Nanobody design against a DUF2442 domain-containing protein from Coriobacteriia

Target sequence: MEFEYVPAVVQAVAGPNKTVFAYFSDGKITQIDIKPKISRGGVFAALEDDSFFANALTVLNGTVAWDVSGHFDPSNCIDVDPYVVYEAPIAADPLVDAAA

Starting nanobody (VHH): QVQLVESGGGLVQAGDSLRLSCAASGRSFKINAMGWFRQAPGKERERVASIGWDDGDTDYADSVKGRFTISRDNAKRTLYLQMNTLKPEDTAVYYCAARIAGLGTYWGQGTQVTVSS

Here is the predicted structure of the unmutated complex.
């Protein structure tokens, strides 16, 4: 079991083409592609809507999540296993160079 | 980027009322929702109330329904929490949260509310 320790996601930023940049408490930044999860359907099908994808994006339960109710409800959200987010490809900080 | 500053906390007696404010400031951001959370010593942070920023849709924790009212002033980018009939169980640090489009959630530093019996 690999649940003994995974750093928490502290910020999530919407990226292009249904990706999310996740900032971890240990300083790691990953970019997870959500398209495979959207394609499988189920609760992730709601993320096909671009407005919902960007506007509901948050951090709940220490991971990348979308707030379904709009009321910051960790028991009513679409979230990704933090271990899966942590193992996604490492990315550079998308916010640093945009400030120039 | 986005900064949230809470105010209005303090020491009050059971049965009293208190009003918290949270001002959102920063450059070029779109607020989608805001909420109040609280954390008492030794307990997990819990949601108290939330409001959709454009539509004004509200939701409350069961423990505060009928006693607390969340509201916002879109023009001032300010969130409010009116807390009536306060109980010792309401004692906590109260945090403001804002969900910002594309950027997730930002948190304030918190303001202490202490309710003595």
């Amino acid at each position: 079991m690999e649940f003994e320790y995974v750093p928490a996601v502290v910020q999530a930023v919407a990226g292009p083409n249904k990706t999310v940049f996740a900032y971890f408490s240990d300083g790691k930044i990953t970019q997870i592609d959500i398209k495979p999860k959207i394609s499988r359907g189920g609760v992730f099908a709601a993320l096909e809507d671009d407005s919902f994808f960007a506007n509901a994006l948050t951090v709940l339960n220490g991971t990348v999540a979308w707030d379904v109710s709009g009321h910051f409800d960790p028991s009513n959200c679409i979230d990704v296993d933090p271990y899966v987010v942590y193992e996604a490809p490492i990315a550079a900080d998308p916010l640093v160079d945009a400030a120039a | 980027q986005v900064q949230l500053v809470e105010s209005g906390g303090g020491l009050v007696q059971a049965g009293d009322s208190l009003r918290l404010s949270c001002a959102a400031s920063g450059r070029s951001f779109k607020i989608n929702a805001m909420g109040w959370f609280r954390q008492a010593p030794g307990k997990e942070r819990e949601r108290v109330a939330s409001i959709g920023w454009d539509d004004g849709d509200t939701d409350y924790a069961d423990s505060v329904k009928g006693r607390f009212t969340i509201s916002r002033d879109n023009a001032k980018r300010t969130l409010y929490l009116q807390m009536n009939t306060l109980k010792p169980e309401d004692t906590a640090v109260y945090y403001c949260a804002a969900r910002i489009a594309g950027l997730g959630t930002y948190w304030g530093q918190g303001t202490q509310v202490t309710v003595s019996s």

The target site spans strand residues Gln11 to Ala14, Leu57, Thr58 and Asp67, helical residues Ala54, Asn55, Ala56 and Leu95, and a loop of Ser69, Gly70, His71 and Phe72. Numbering is sequential along each chain, with no antibody scheme. All structures and outcomes here are computed predictions, unverified by measurement.

Each trial edits the baseline, the best design so far. Edited residues are the binder's, and the residues they touch are the target's. The starting nanobody has no reliable pose on the target.

Trial 1. S50Y/A101Y/G102W puts aromatics in CDR2 and CDR3, where the old residues have no defined contacts. It seems to diminish predicted affinity. The binder still does not settle, so contacts cannot explain the drop.

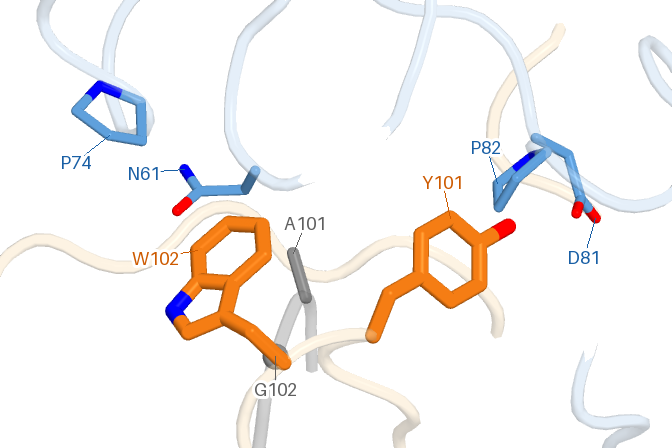
G102W and A101Y near target Asn61, Pro74, Asp81 and Pro82, with the old binder laid onto the new pose (old side chains gray, new orange, target blue). Dashes in these pictures mark polar contacts in a single prediction; the description keeps to bonds found in a majority of the models.

Trial 2. R99I/G102A/G104Y replaces a charge and two glycines in CDR3, none with known partners. The predicted effect on binding is unfavorable. The added hydrophobic surface yields no dependable pose.

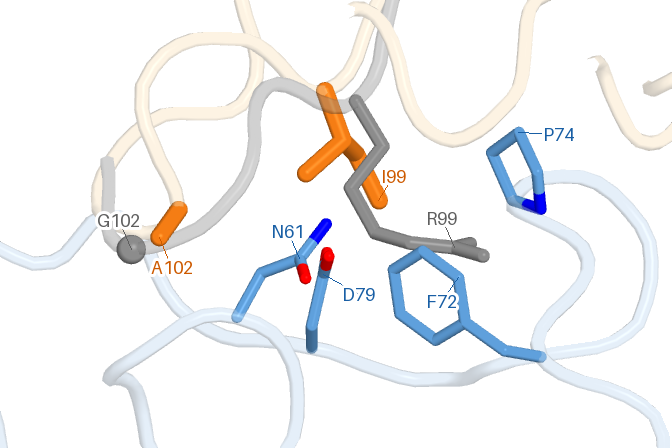
R99I and G102A near target Asn61, Phe72, Pro74 and Asp79, with the old binder laid onto the new pose.

Trial 3. D59S/A97W/T105I removes a CDR2 charge and adds hydrophobic bulk to CDR3, again without prior contacts. The variant's modelled binding underperforms the baseline. Its placement stays uncertain, leaving the cause open.

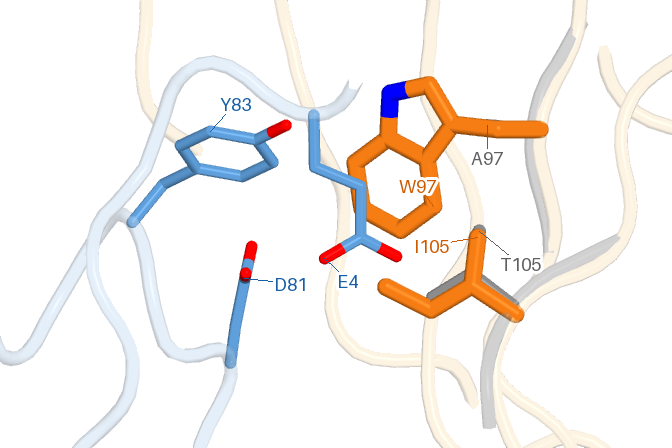
T105I and A97W near target Glu4, Asp81 and Tyr83, with the old binder laid onto the new pose.

Trial 4. M34G/S50N/G102D changes one residue in each CDR of the still unplaced binder. It seems to weaken predicted binding. No trustworthy interface appears, and the starting sequence remains the baseline.

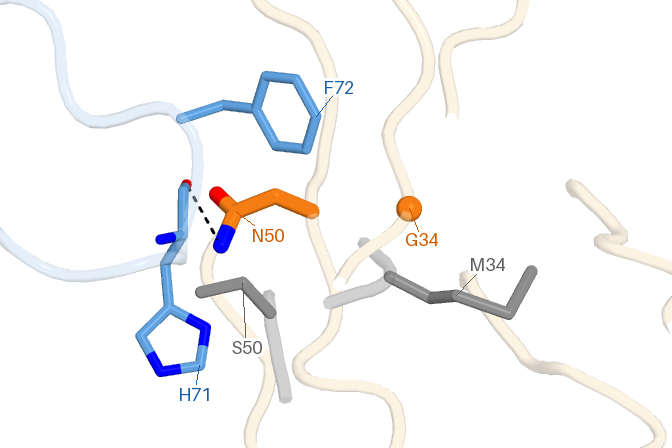
S50N and M34G with target His71 and Phe72.

Trial 5. N32H/R99I/A101S alters CDR1 and CDR3 at positions with no established partners. The predicted effect is favorable, and the variant becomes the baseline. A defined pose emerges: His32 rests on target Asn55 and Ala56, Ile99 lies against Thr58, Asp67 and Phe72, and Ser101 hydrogen-bonds to Asn55. Polar partners for Asn55 may help anchor the binder, though no edit can be credited alone.

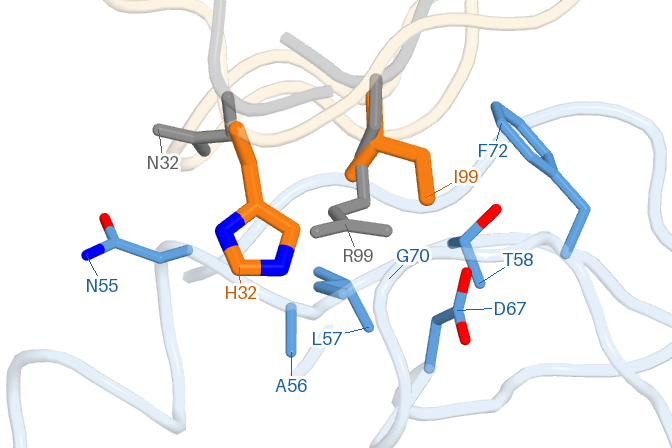
R99I and N32H with target Asn55, Ala56, Thr58, Asp67 and Phe72.

Trial 6. G104V adds a branched side chain to a CDR3 glycine that shares a backbone hydrogen bond with target Ala12. The variant's computed binding falls far below the baseline. The pose is lost, probably because the close backbone approach leaves little room for a side chain.

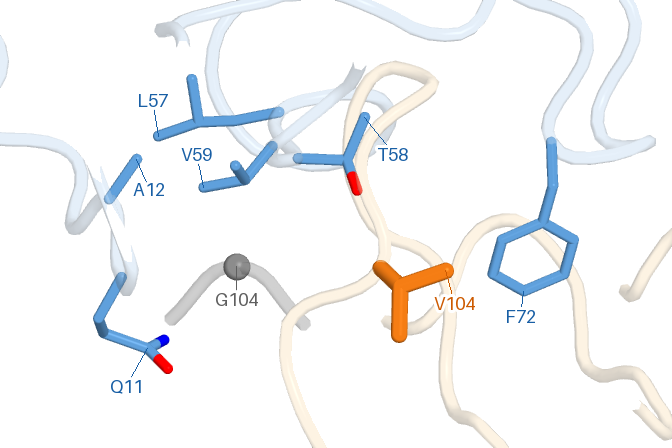
G104V near target Ala12, Leu57, Thr58 and Val59, with the variant laid onto the earlier pose.

Trial 7. A33D/D59T/L103F changes CDR1 Ala33, against target Gly70, CDR2 Asp59, against His71, and CDR3 Leu103, which grazes Gln11 to Val13 and Leu95. It seems to diminish predicted affinity. The binder no longer docks reliably. Burying a charge at position 33 could be costly, but the edits are not separated.

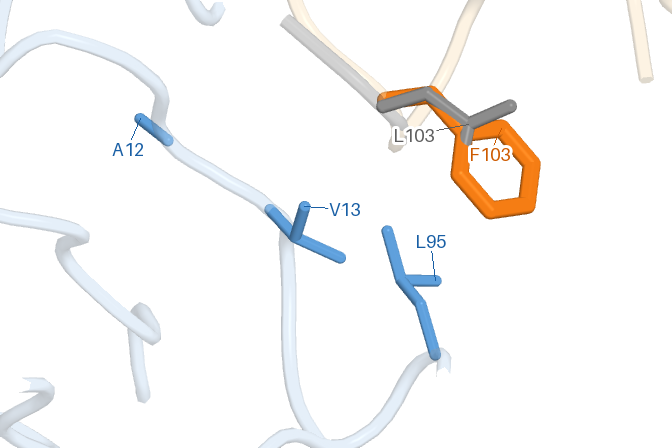
L103F with target Ala12, Val13 and Leu95.

Trial 8. A97I enlarges a CDR3 alanine that sits against target Phe72. The predicted effect is unfavorable. The pose becomes uncertain, suggesting that isoleucine takes space the ring needs.

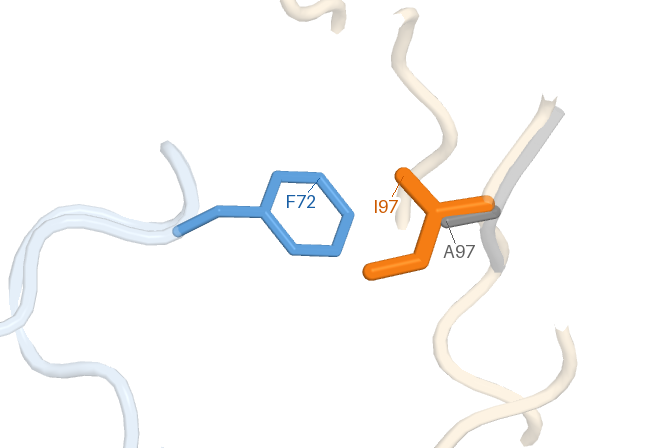
A97I with target Phe72.

Trial 9. I99R/S101T/L103F revises CDR3, where Ile99 touches target Thr58, Asp67 and Phe72, Ser101 bonds to Asn55, and Leu103 brushes Gln11 to Val13 and Leu95. The variant's modelled binding far outperforms the baseline, which it replaces.

The restored Arg99 keeps isoleucine's contacts, reaches Asn55 and Ala56, and forms a salt bridge with Asp67. Thr101 retains the Asn55 bond and also touches Ala54, while Phe103 settles against Val13 and Leu95. Binder Ala33 and Arg47 now meet target Phe72. Charge pairing and fuller hydrophobic packing plausibly both help, but their shares are unknown. Arg99 is not sufficient, since the unplaced starting design has it too.

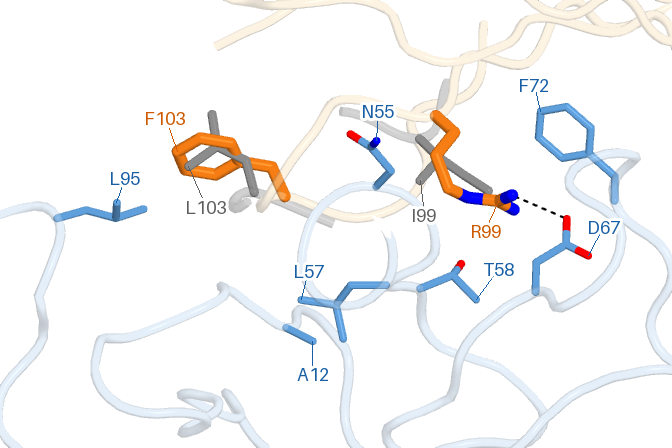
I99R and L103F with target Ala12, Asn55, Thr58, Asp67, Phe72 and Leu95.

Trial 10. G104Y puts a large ring where glycine lightly touches target Ala12, Leu57 and Thr58. It seems to diminish predicted affinity sharply. No reliable pose survives. As with valine, the likely trouble is crowding against the target's strands.

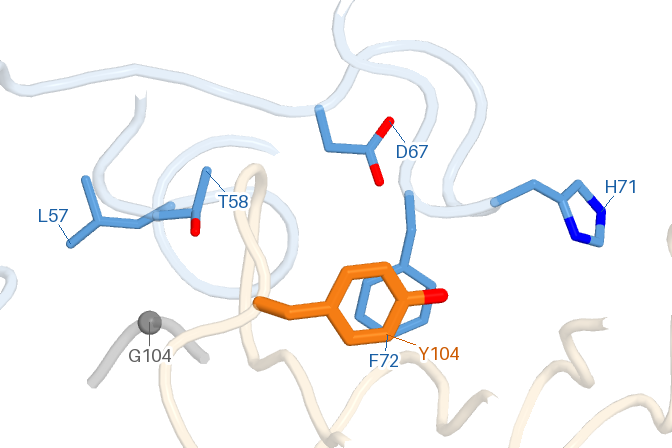
G104Y near target Leu57, Thr58, Asp67 and Phe72, with the variant laid onto the earlier pose.

Trial 11. G52I adds a side chain to a CDR2 glycine with no consistent target contact. The predicted effect is favorable, and Ile52 joins the baseline. It lies against target Gly70 and His71, and binder Arg99 gains a hydrogen bond to target Thr58. Isoleucine probably fills vacant space beside the loop, where Gly70 offers exposed backbone to pack against.

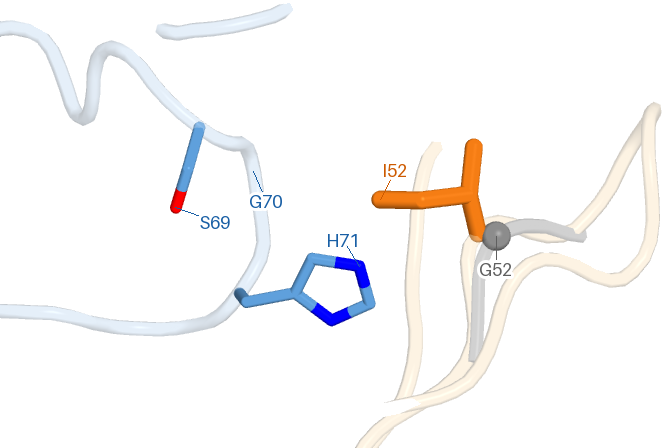
G52I with target Ser69, Gly70 and His71.

Trial 12. G104T places a small polar branch at the glycine skimming target Ala12, Leu57 and Thr58. The variant's computed binding underperforms the baseline by a wide margin. Thr104 makes a backbone hydrogen bond with Ala12 and touches Ala12, Thr58 and Val59. However, binder Arg99 stops packing against target Ala56 and Thr58, and binder Thr105 loses its bond to that threonine. The side chain appears to gain contacts by displacing its neighbors.

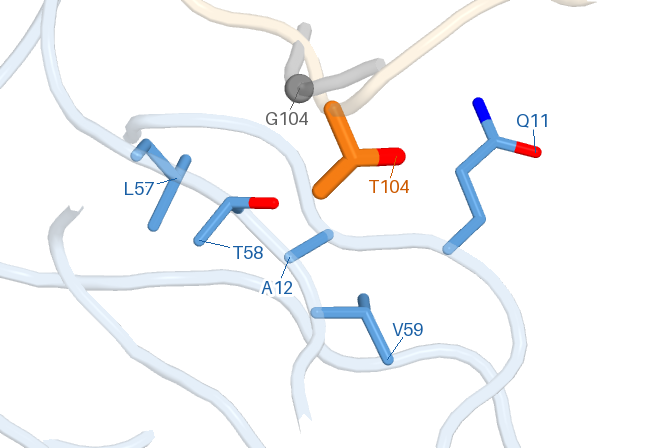
G104T with target Ala12, Leu57, Thr58 and Val59.

Trial 13. H32L replaces the CDR1 histidine lying against target Asn55. It seems to reduce predicted affinity greatly. Leucine still touches Asn55, but binder Arg99 shifts toward the backbone of target Asn55 and Gly70, giving up its bond to Thr58 and its packing against Thr58 and Asp67. Histidine's flat, polar ring may help hold the arginine in place.

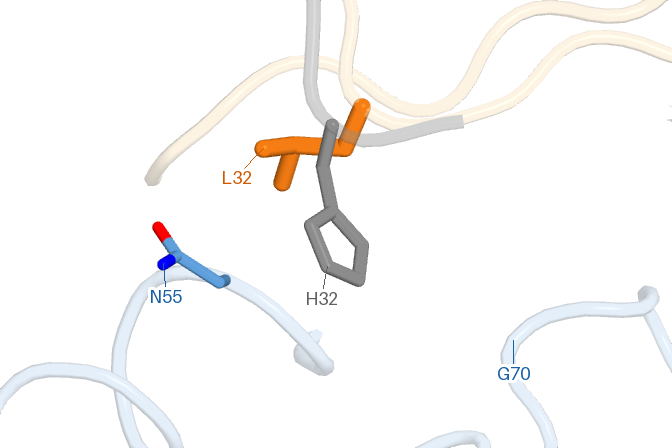
H32L with target Asn55 and Gly70.

Trial 14. I52G/T101Y/G102F alters Ile52, against target Gly70 and His71, Thr101, bonded to Asn55, and Gly102, which shares backbone hydrogen bonds with Ala14 and Ala54. The predicted effect is strongly unfavorable. The binder loses its defined position. Removing useful packing and crowding the CDR3 tip could each contribute.

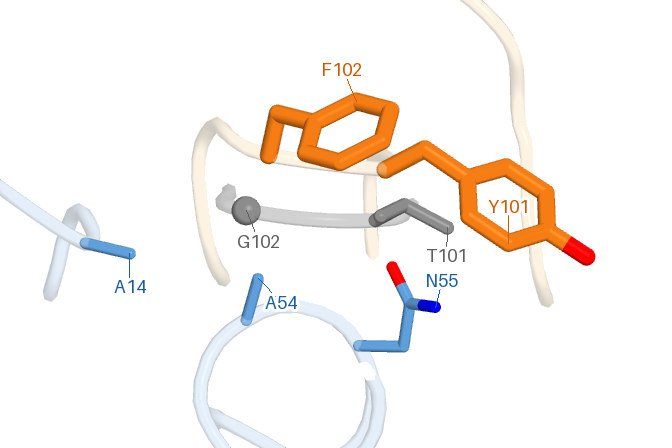
G102F and T101Y with target Ala14, Ala54 and Asn55.

Trial 15. G35S extends a CDR1 glycine that only grazes target Phe72. The variant's modelled binding parallels the baseline, so Gly35 stays. Ser35 meets the ring, but binder Ser50 and Ala97 lose touch with it, apparently an even trade.

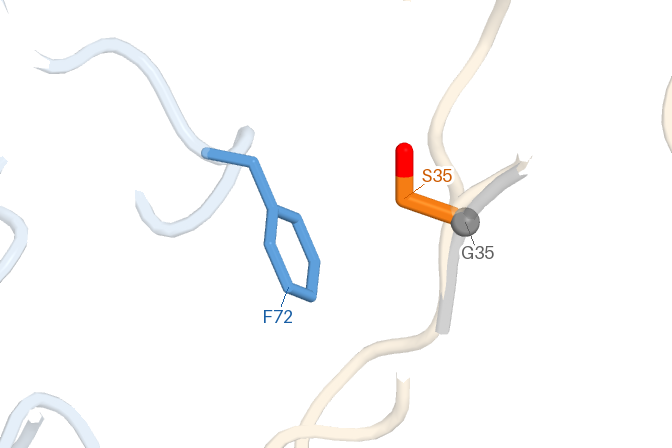
G35S with target Phe72.

Trial 16. T58S/D59L/G104I changes binder Thr58 and Asp59, which respectively brush and press on target His71, and Gly104, beside Ala12 and Leu57. It seems to diminish predicted affinity heavily. The CDR2 contacts persist and Ile104 touches target Val59, but binder Thr101 loses Ala54 and its Asn55 bond, and Gly102 loses its Ala14 bond. The earlier single edits make position 104 the likeliest cause.

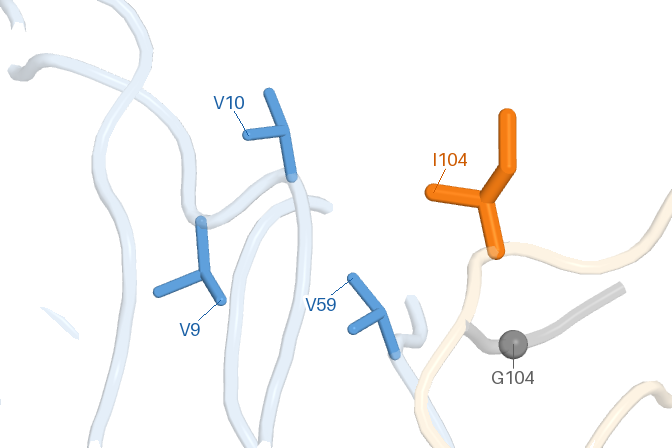
G104I near target Val9, Val10 and Val59, with the old binder laid onto the new pose.

Trial 17. G35E/A97K/R99S puts charges on Gly35 and Ala97, both beside target Phe72, and shortens the arginine paired with Asp67. The predicted effect is very unfavorable. No dependable pose remains. Long charged side chains probably suit the ring poorly, and serine is too short to replace the arginine, though neither effect is isolated.

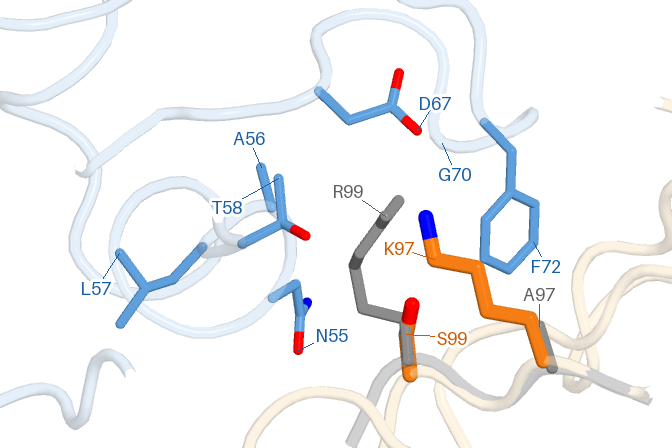
R99S and A97K near target Thr58, Asp67 and Phe72, with the variant laid onto the earlier pose.

Trial 18. G35H/G102R/G104E replaces Gly35, near target Phe72, Gly102, backbone-bonded to Ala14 and Ala54, and Gly104, near Ala12, Leu57 and Thr58. The variant's computed binding lags far behind the baseline. Its placement is unresolved, consistent with large side chains entering tight spaces.

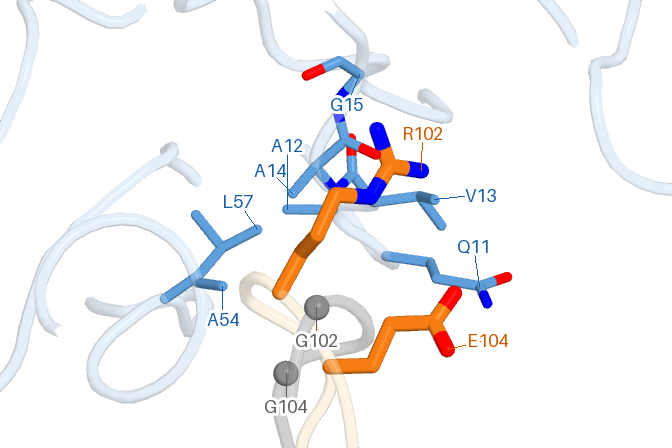
G102R and G104E near target Ala12, Ala14, Ala54 and Leu57, with the variant laid onto the earlier pose.

The best design is the one from trial 11, carrying N32H/G52I/A101T/L103F relative to the start. It is predicted to bind far better, with a confidently modelled interface.

Final sequence: QVQLVESGGGLVQAGDSLRLSCAASGRSFKIHAMGWFRQAPGKERERVASIIWDDGDTDYADSVKGRFTISRDNAKRTLYLQMNTLKPEDTAVYYCAARITGFGTYWGQGTQVTVSS

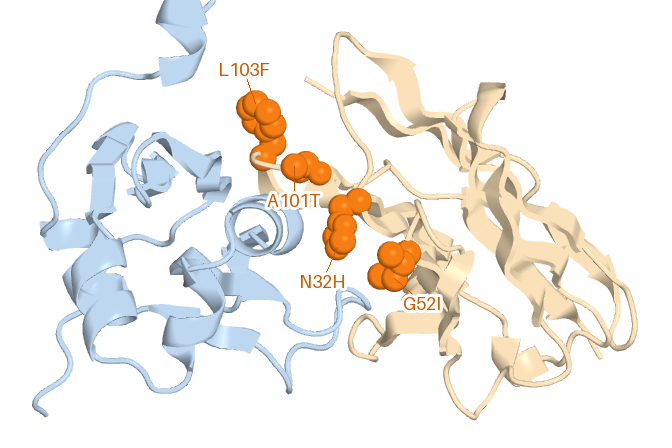
The final complex, with the target pale blue, the binder pale orange and side chains that differ from the start as orange spheres.

The predictions favor a binder that surrounds target Phe72, using small side chains at Ala33, Ser50 and Ala97 together with framework Phe37. Next to it, hydrophobic Ile52 covers target Gly70 and His71. Binder Ser50 and Asp57 hydrogen-bond to that histidine, Arg47 bonds to its backbone, and Asp59 rests against it.

In the middle of the site, the favored design pairs the long, positive Arg99 with target Asp67, while Arg99 and Thr105 hydrogen-bond to target Thr58. Target Asn55 takes polar partners: a histidine at binder position 32 and a small hydroxyl side chain at 101. At the CDR3 tip, Gly102 offers backbone bonds to target Ala14 and Ala54, Phe103 covers Val13, and Gly104 lets the loop lie close.

The predictions argue most clearly against a side chain at 104, leucine at 32 and added bulk at 97. Bulk at 101 or 102 and charges crowding target Phe72 also look unfavorable, though these appear only in combined edits. New contacts seem to pay when they fill empty space without displacing existing ones.